Q: The target is a cytochrome b5 heme-binding domain-containing protein from Flustrina, possibly just one domain of it, and the binder is an antibody Fv.

Target sequence: MQAVSERLFSRKEVSQHCEPHSCWVVVNNTVYDLTEFIYKHPAGEDMILEHAGLDCTSVFQDVGHSKNARNLLAKYKIGLLTEEERTSTVQT

Starting design: VH: EVQLVESGGGLVQPGGSLRLSCAASGFTFSKHYMNWVRQAPGKGLEWVSYISGSSLFIYYADSVKGRFTISRDNAKNSLYLQMNSLRAEDTAVYYCARFPSAFDGGKKESHWGQGTLVTVSS VL: DIQLTQSPSSLSASVGDRVTITCQASQDILEILNWYQQKPGKAPKLLIYDADSLQTGVPSRFSGSGSGTDFTFTISSLQPEDIATYYCQQVGISPSVTFGGGTKVEIK

Predicted complex (target, then binder):
């Protein structure tokens, strides 16, 4: 048995991964490494690349609502934002 | 209203070439990946090719790889399929289509043209 | 590549009957499966996305269910206008897009 704490990342650290060969995004305060995703899963790669290294929660609206989108992305989760940098997931 | 209108189909001999076009309207074309799907007479649907909005990501079915080239011109809201080295088994109605995406950020929609017939016969 | 196997390839039923069509994927595709209706001479029309979500404007007699590898499409009470061929489709799990072989539905 191993309890593994969530890895925490700053937004500055995420921003360093903003290219096709190393592409991270923030969605709902969660950090994903989508580098392999953009070559494996058509129908989202342009939007992901436009927001590489950035928070794309608003453009990934379906991730917060769709079980399929969350499950598809779950494989690529690498951690969470640090608590002080988290934002509300409620959209206006 | 979303519209997709294919053109460029016709009769061509084996080994010949043909270029299909699809004119899109009623949506932001550059933000959506596009597909070609074909259907041989009396047969089922067969996906042919995919191109992302930026054209950075392009995929082909194994049956057409190396012979067909998908492209788009976002300034003209147009999708293309260049078909080379045509064979009898390429005979089909060709559809331009937009499929639902998990990452569309809204309504899940699918839109298809009415198709253009390609006949490869000697 | 992901294979989708539809069953049956055709069926004949009476108006008012419950019709069930199955689609089996060669690997886990979560719930990322769509169902299309195609009437003769027409382009396919999306009925159901993400396995069980009904598209806007589609009658409630159409439904879908399933996850993983086994999916079901149901017409709860078949109507004359439901004569068509139905296709399952996967898109978004792999670079390729796959359709099932189709199920032709007729009224007897």
């Amino acid at each position: 048995m191993q309890a593994v704490s969530e890895r925490l990342f700053s937004r500055k650290e995420v921003s360093q991964h903003c290219e096709p060969h190393s592409c991270w995004v923030v969605v709902n305060n969660t950090v994903y490494d989508l580098t392999e995703f953009i070559y494996k899963h058509p129908a989202g790669e342009d939007m992901i690349l436009e927001h590489a290294g950035l928070d794309c929660t608003s453009v990934f609206q379906d991730v917060g609502h769709s079980k399929n989108a969350r499950n598809l992305l779950a494989k690529y989760k690498i951690g969470l934002l640090t608590e002080e940098e988290r934002t509300s997931t409620v959209q206006t | 209203e979303v519209q997709l209108v294919e053109s460029g189909g016709g009769l061509v001999q084996p080994g010949g070439s043909l270029r299909l076009s699809c004119a899109a309207s009623g949506f932001t074309f550059s933000k959506h990946y596009m597909n070609w799907v074909r259907q041989a007479p009396g047969k089922g649907l067969e996906w042919v090719s995919y191109i992302s909005g930026s054209s950075l990501f392009i995929y082909y079915a194994d049956s057409v790889k190396g012979r067909f080239t998908i492209s788009r011109d976002n300034a003209k809201n147009s999708l293309y399929l260049q078909m080379n080295s045509l064979r009898a088994e390429d005979t089909a109605v060709y559809y331009c289509a937009r499929f639902p995406s998990a990452f569309d950020g809204g309504k899940k929609e699918s839109h298809w043209g009415q198709g253009t017939l390609v006949t490869v016969s000697s | 590549d992901i294979q989708l196997t539809q069953s049956p390839s055709s069926l004949s039923a009476s108006v008012g009957d419950r019709v069930t069509i199955t689609c089996q994927a060669s690997q886990d595709i979560l719930e990322i499966l769509n169902w299309y209706q195609q009437k003769p001479g027409k382009a396919p029309k999306l009925l159901i996305y993400d396995a069980d979500s009904l598209q806007t404007g589609v009658p409630s007699r159409f439904s879908g269910s399933g996850s993983g590898t086994d999916f079901t499409f149901t017409i709860s009470s078949l109507q004359p206008e439901d004569i068509a061929t139905y296709y399952c489709q996967q898109v978004g799990i792999s670079p390729s897009v796959t359709f099932g072989g189709g199920t032709k539905v007729e009224i007897k």

What is the site like?

A: It spans helices and loops, mainly from F37 to L49 and from F60 to K75, mixing hydrophobic side chains with charged ones such as E45 and D46. Binder residues carry HC for heavy chain or LC for light chain, numbered sequentially along each; unprefixed residues are the target's. All structures and binding changes here are computed, not measured.

Q: What does the combination of HC F57D, HC F103I and LC E31S do?

A: It gives a far poorer predicted binder, with no reliable pose. In the starting design, HC F57 lies against I38, Y39, E45 and L49, HC F103 nestles among F37, G44, M47, F60 and A69, and LC E31 forms a salt bridge with K67. Any of the replacements could be responsible.

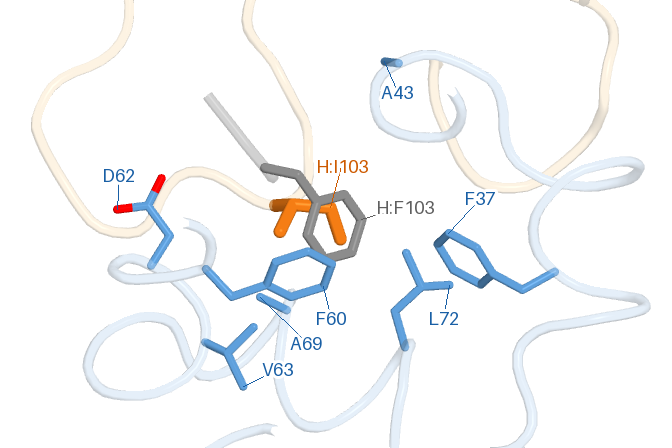
HC F103I overlaid on the earlier pose near F37, F60 and A69, with the old side chain gray, the new one orange and target residues blue. Here and below, any dashes link polar atoms that lie close in one sampled model; the text counts only contacts that most of the models share.

Q: And HC F103D alone?

A: It is predicted to be strongly deleterious, and the binder cannot be placed with confidence. Putting a charge where this CDR-H3 ring fills a hydrophobic pocket is probably costly.

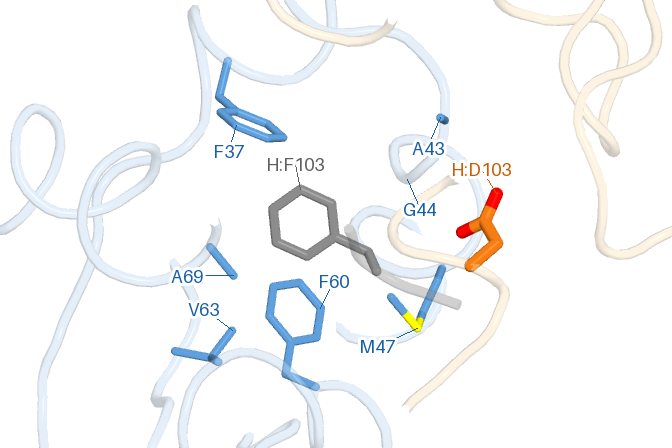
HC F103D overlaid on the earlier pose, with F37, M47 and F60.

Q: How does HC S52D fare?

A: It comes out behind in the prediction. The serine rests against E45, so an aspartate may be repelled, though there is no dependable pose to confirm that.

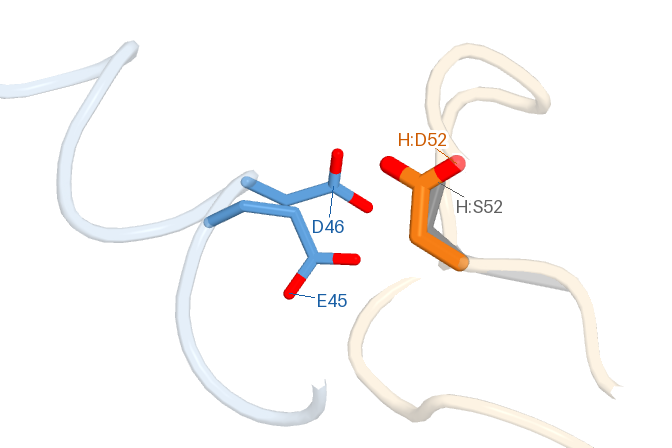
HC S52D overlaid on the earlier pose, beside E45 and D46.

Q: What about HC A102V?

A: The predicted effect is positive, and this becomes the current lead. The CDR-H3 alanine only grazes A69, whereas valine packs against A69 and L72, suggesting that it fills spare hydrophobic space. Elsewhere, LC D50 gains a hydrogen bond to N68 and LC I32 loses its packing with L72.

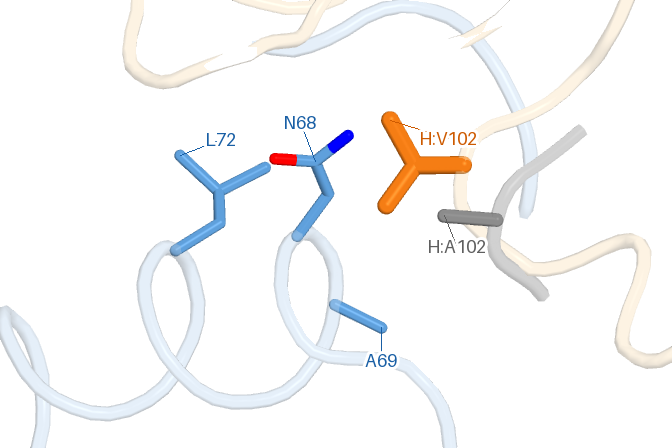
HC A102V with N68, A69 and L72.

Q: What is the effect of HC Y50H with LC G92R?

A: The pair comes out far behind in the prediction. In the current lead, HC Y50 in CDR-H2 rests on P42 and forms hydrogen bonds to E45 and the A43 backbone, while the backbone of LC G92 in CDR-L3 bonds to H41. Histidine may be too short to take the tyrosine's place, or arginine too bulky for the glycine's, but the variant's pose is too uncertain to tell, and neither replacement is isolated.

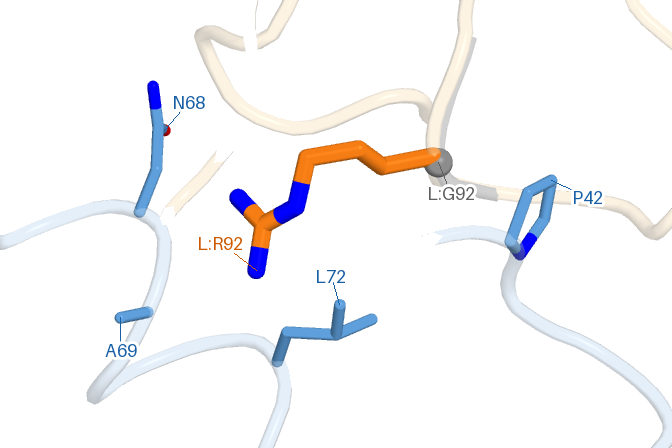
LC G92R overlaid on the earlier pose, with P42, N68, A69 and L72.

Q: The next step is HC L56Q. What happens?

A: It is predicted to be neutral and is not kept. Leucine brushes L49, and glutamine touches P20 and L49 just as lightly. The bond from LC D50 to N68 disappears at no evident cost.

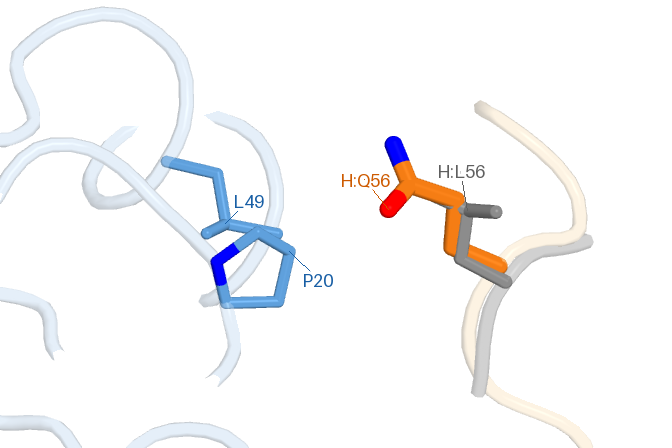
HC L56Q with P20 and L49.

Q: What about HC S52D, HC G53A and HC F103L together?

A: They are expected to hurt, and the pose is uncertain. In the current lead, HC S52 skims E45 and D46, the HC G53 backbone bonds to D46, and HC F103 fills its pocket. The aspartate is predicted to be unfavorable alone, so the roles of alanine and leucine remain unclear.

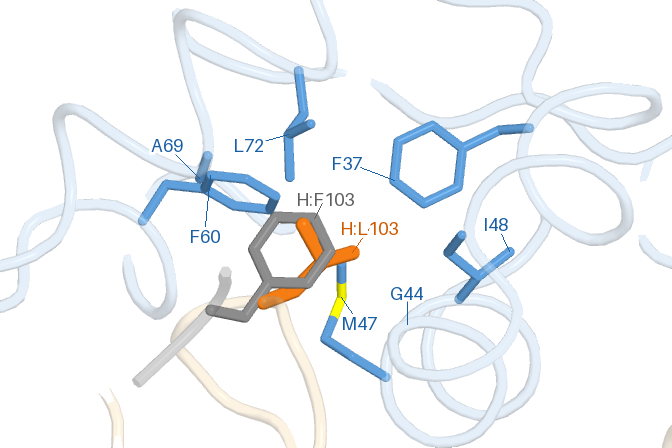
HC F103L among F37, M47, I48 and F60.

Q: And LC D50Y, in CDR-L2?

A: The predicted effect is strongly negative, with no trustworthy pose. The aspartate bonds to N68, but that bond vanishes harmlessly with HC L56Q, so tyrosine's bulk or the lost charge seems a likelier cause.

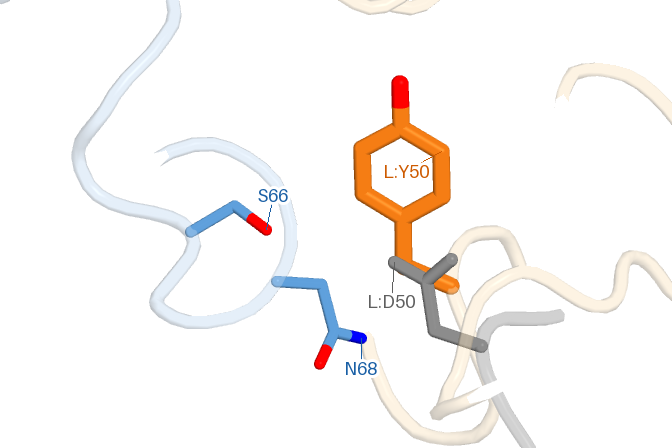
LC D50Y beside S66 and N68.

Q: What comes of HC L56R with HC F57I?

A: This is a far better predicted binder and becomes the current lead. In CDR-H2, arginine packs against L49, which leucine hardly reaches, while isoleucine keeps I38 and Y39 but gives up E45 and L49. HC K31 gains a salt bridge to D46, and HC Y33 gains packing with P42 and a bond to the A43 backbone. HC Y50 loses its hydrogen bonds, and HC G53 its bond to D46. Positive charge may suit this acidic region, but the step does not separate the replacements.

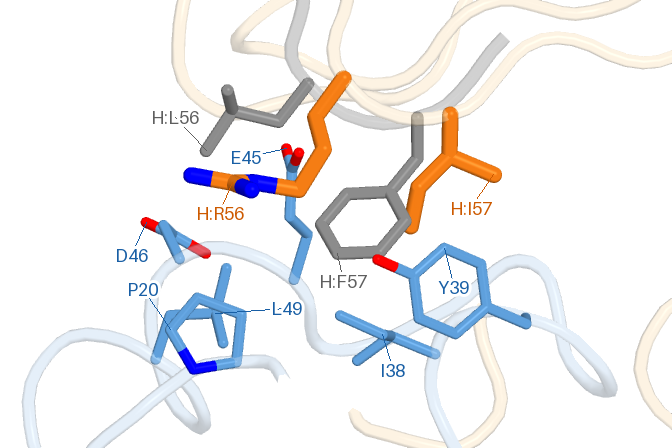
HC L56R and HC F57I with I38, Y39, E45, D46 and L49.

Q: How about LC L30F?

A: It comes out level in the prediction and is not carried forward. Both side chains lie against N71 and L72, so the ring apparently adds little.

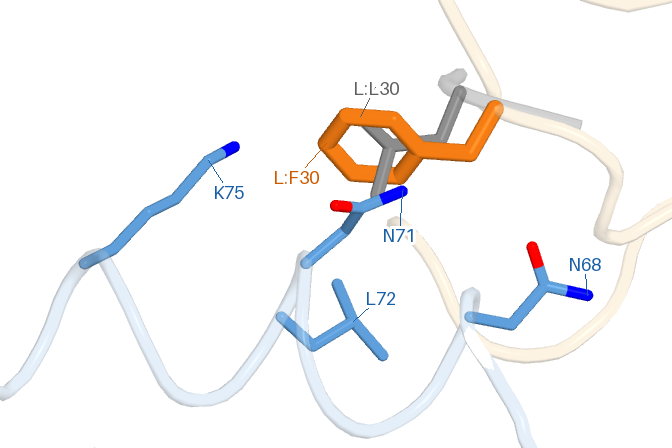
LC L30F near N71, L72 and K75.

Q: What does HC R56S do?

A: It is expected to hurt greatly. Serine gains a hydrogen bond to E45 but loses the L49 packing. The HC K31 salt bridge to D46, the HC Y33 bond to A43 and the HC F103 contact with V63 also go. Arginine's reach, its charge or both seem to matter.

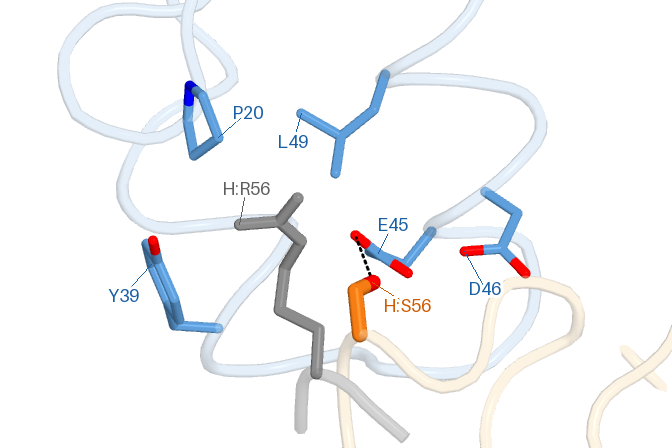
HC R56S with E45, D46 and L49.

Q: And HC Y33F, in CDR-H1?

A: It is a poorer predicted binder. The ring still covers P42, A43 and E45, but the hydrogen bonds to the A43 and E45 backbone are gone. A new salt bridge from HC R56 to E45 does not compensate, which suggests that the hydroxyl is a useful anchor.

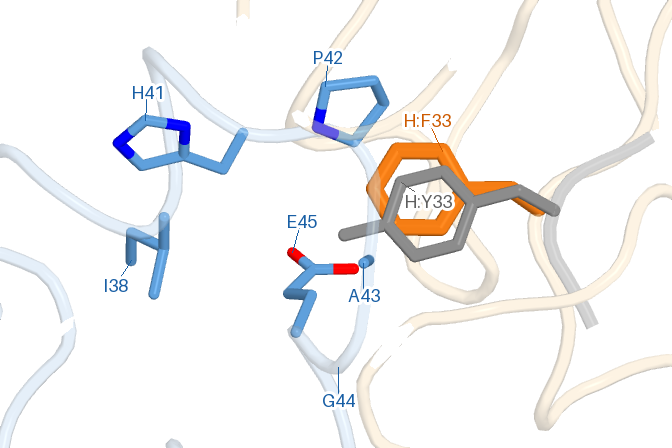
HC Y33F with P42, A43 and E45.

Q: The next step combines HC Y50S, HC Y59W and HC K108G. How does it fare?

A: It is predicted to be beneficial, and all three enter the current lead. Tryptophan trades a hydrogen bond to the Y39 backbone for packing against Y39 and P42. Serine gives up tyrosine's contact with P42, and glycine drops lysine's faint touch on S66. HC F103 also gains contact with G64, and HC G105 a backbone bond to V63. The broad tryptophan may take over at P42, but no replacement can be credited alone.

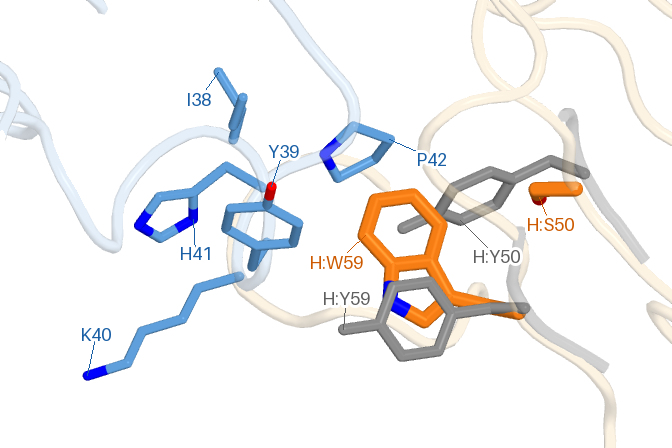
HC Y59W and HC Y50S with Y39, K40 and P42.

Q: What about HC Y33W with HC F103Y?

A: The pair falls far behind in the prediction. Tryptophan bonds to E45 but loses the bonds to the target backbone, while the new tyrosine no longer packs against F37, F60, G64 or A69. A hydroxyl may fit the hydrophobic pocket badly, though either replacement could dominate.

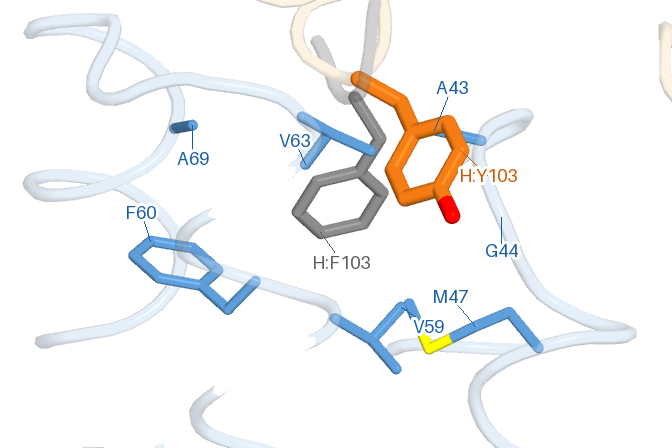
HC F103Y with A43, M47, F60 and V63.

Q: And HC R56Y, LC D50G and LC I93M?

A: The predicted effect is large and negative. Tyrosine meets P20 instead of L49, glycine loses the bond to N68, and methionine rests on L72 without isoleucine's backbone bond to H41. HC Y33 also loses its bonds to the target backbone. This fits a preference for the arginine without isolating it.

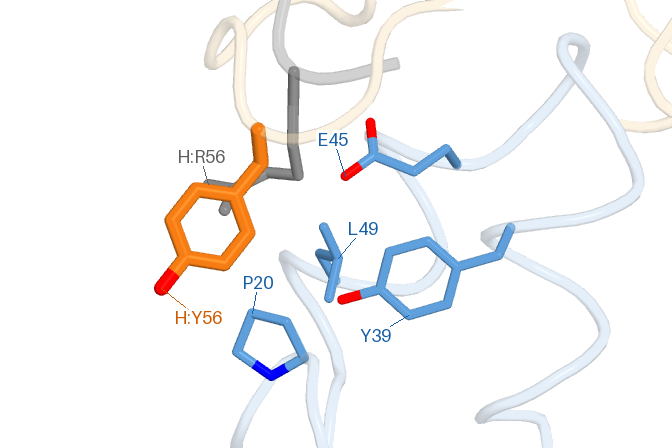
HC R56Y with P20, Y39 and L49.

Q: What follows from HC Y33R, LC L30D and LC G92D?

A: They make a much poorer predicted binder. Arginine engages only P42, leaving A43 and E45. LC D30 loses the packing against N71 and L72, while LC D92 keeps the backbone bond to H41 and adds contact with A43. Charged groups plausibly substitute badly for the ring and the leucine, but the blame cannot be divided.

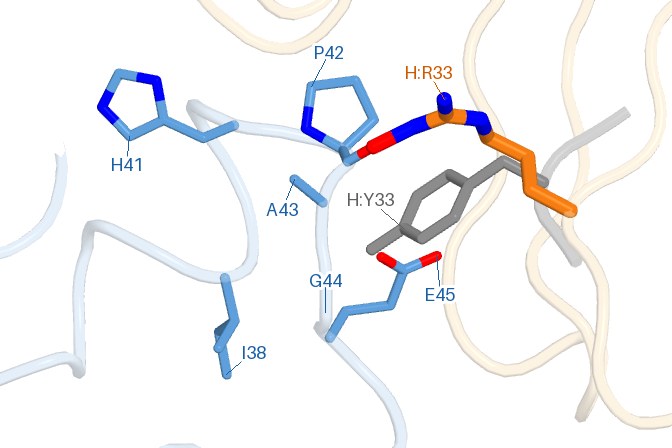
HC Y33R with P42, A43 and E45.

Q: How does HC G105P fare?

A: It is predicted to be highly deleterious. The glycine backbone bonds to V63 and H65, whereas proline merely grazes V63, and HC Y33 loses its bonds to the target backbone too. Proline lacks an amide hydrogen and restricts the backbone, which probably disrupts the fit of CDR-H3.

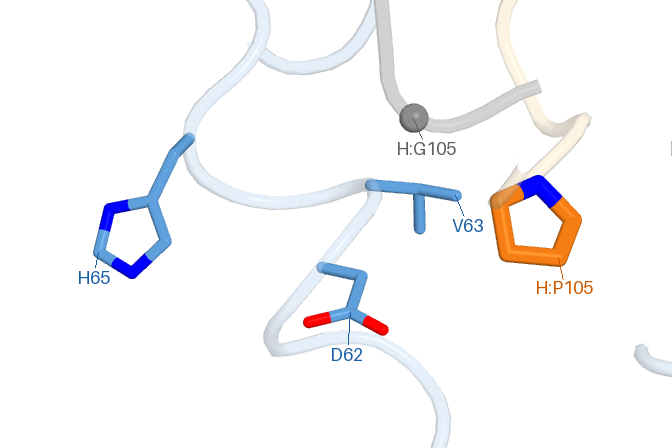
HC G105P with D62, V63 and H65.

Q: Which design is best overall?

A: The one carrying HC Y50S, HC L56R, HC F57I, HC Y59W, HC A102V and HC K108G, with LC unchanged. It is a far better predicted binder than the start, and its modelled interface is moderately confident.

Its sequence: VH: EVQLVESGGGLVQPGGSLRLSCAASGFTFSKHYMNWVRQAPGKGLEWVSSISGSSRIIWYADSVKGRFTISRDNAKNSLYLQMNSLRAEDTAVYYCARFPSVFDGGKGESHWGQGTLVTVSS VL: DIQLTQSPSSLSASVGDRVTITCQASQDILEILNWYQQKPGKAPKLLIYDADSLQTGVPSRFSGSGSGTDFTFTISSLQPEDIATYYCQQVGISPSVTFGGGTKVEIK

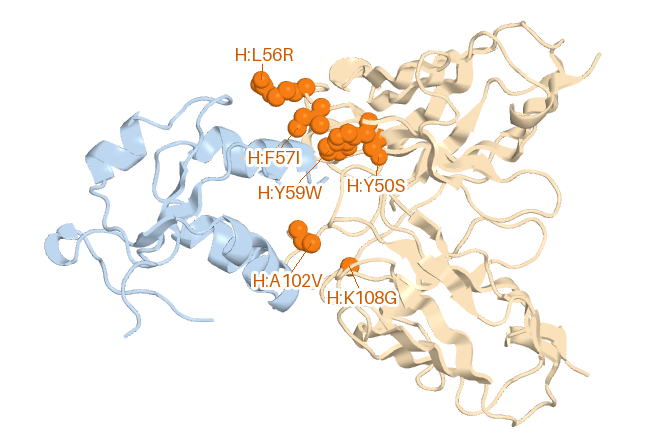
The whole final complex, target pale blue and binder pale orange, with side chains that differ from the start as orange spheres.

Q: What does this target want from a binder?

A: In CDR-H3, the predictions favor phenylalanine at HC 103 for the pocket around F37, M47 and F60, valine at HC 102 against L72, and glycine at HC 105 for backbone bonding. They favor tyrosine at HC 33, with its hydroxyl, and a long, positive arginine at HC 56 by L49. HC I57 and HC W59 cover I38, Y39 and P42, though each is supported only in combination. LC 30 accepts leucine or phenylalanine. The predictions argue against aspartate at HC 103 or HC 52, serine at HC 56, tyrosine at LC 50 and proline at HC 105.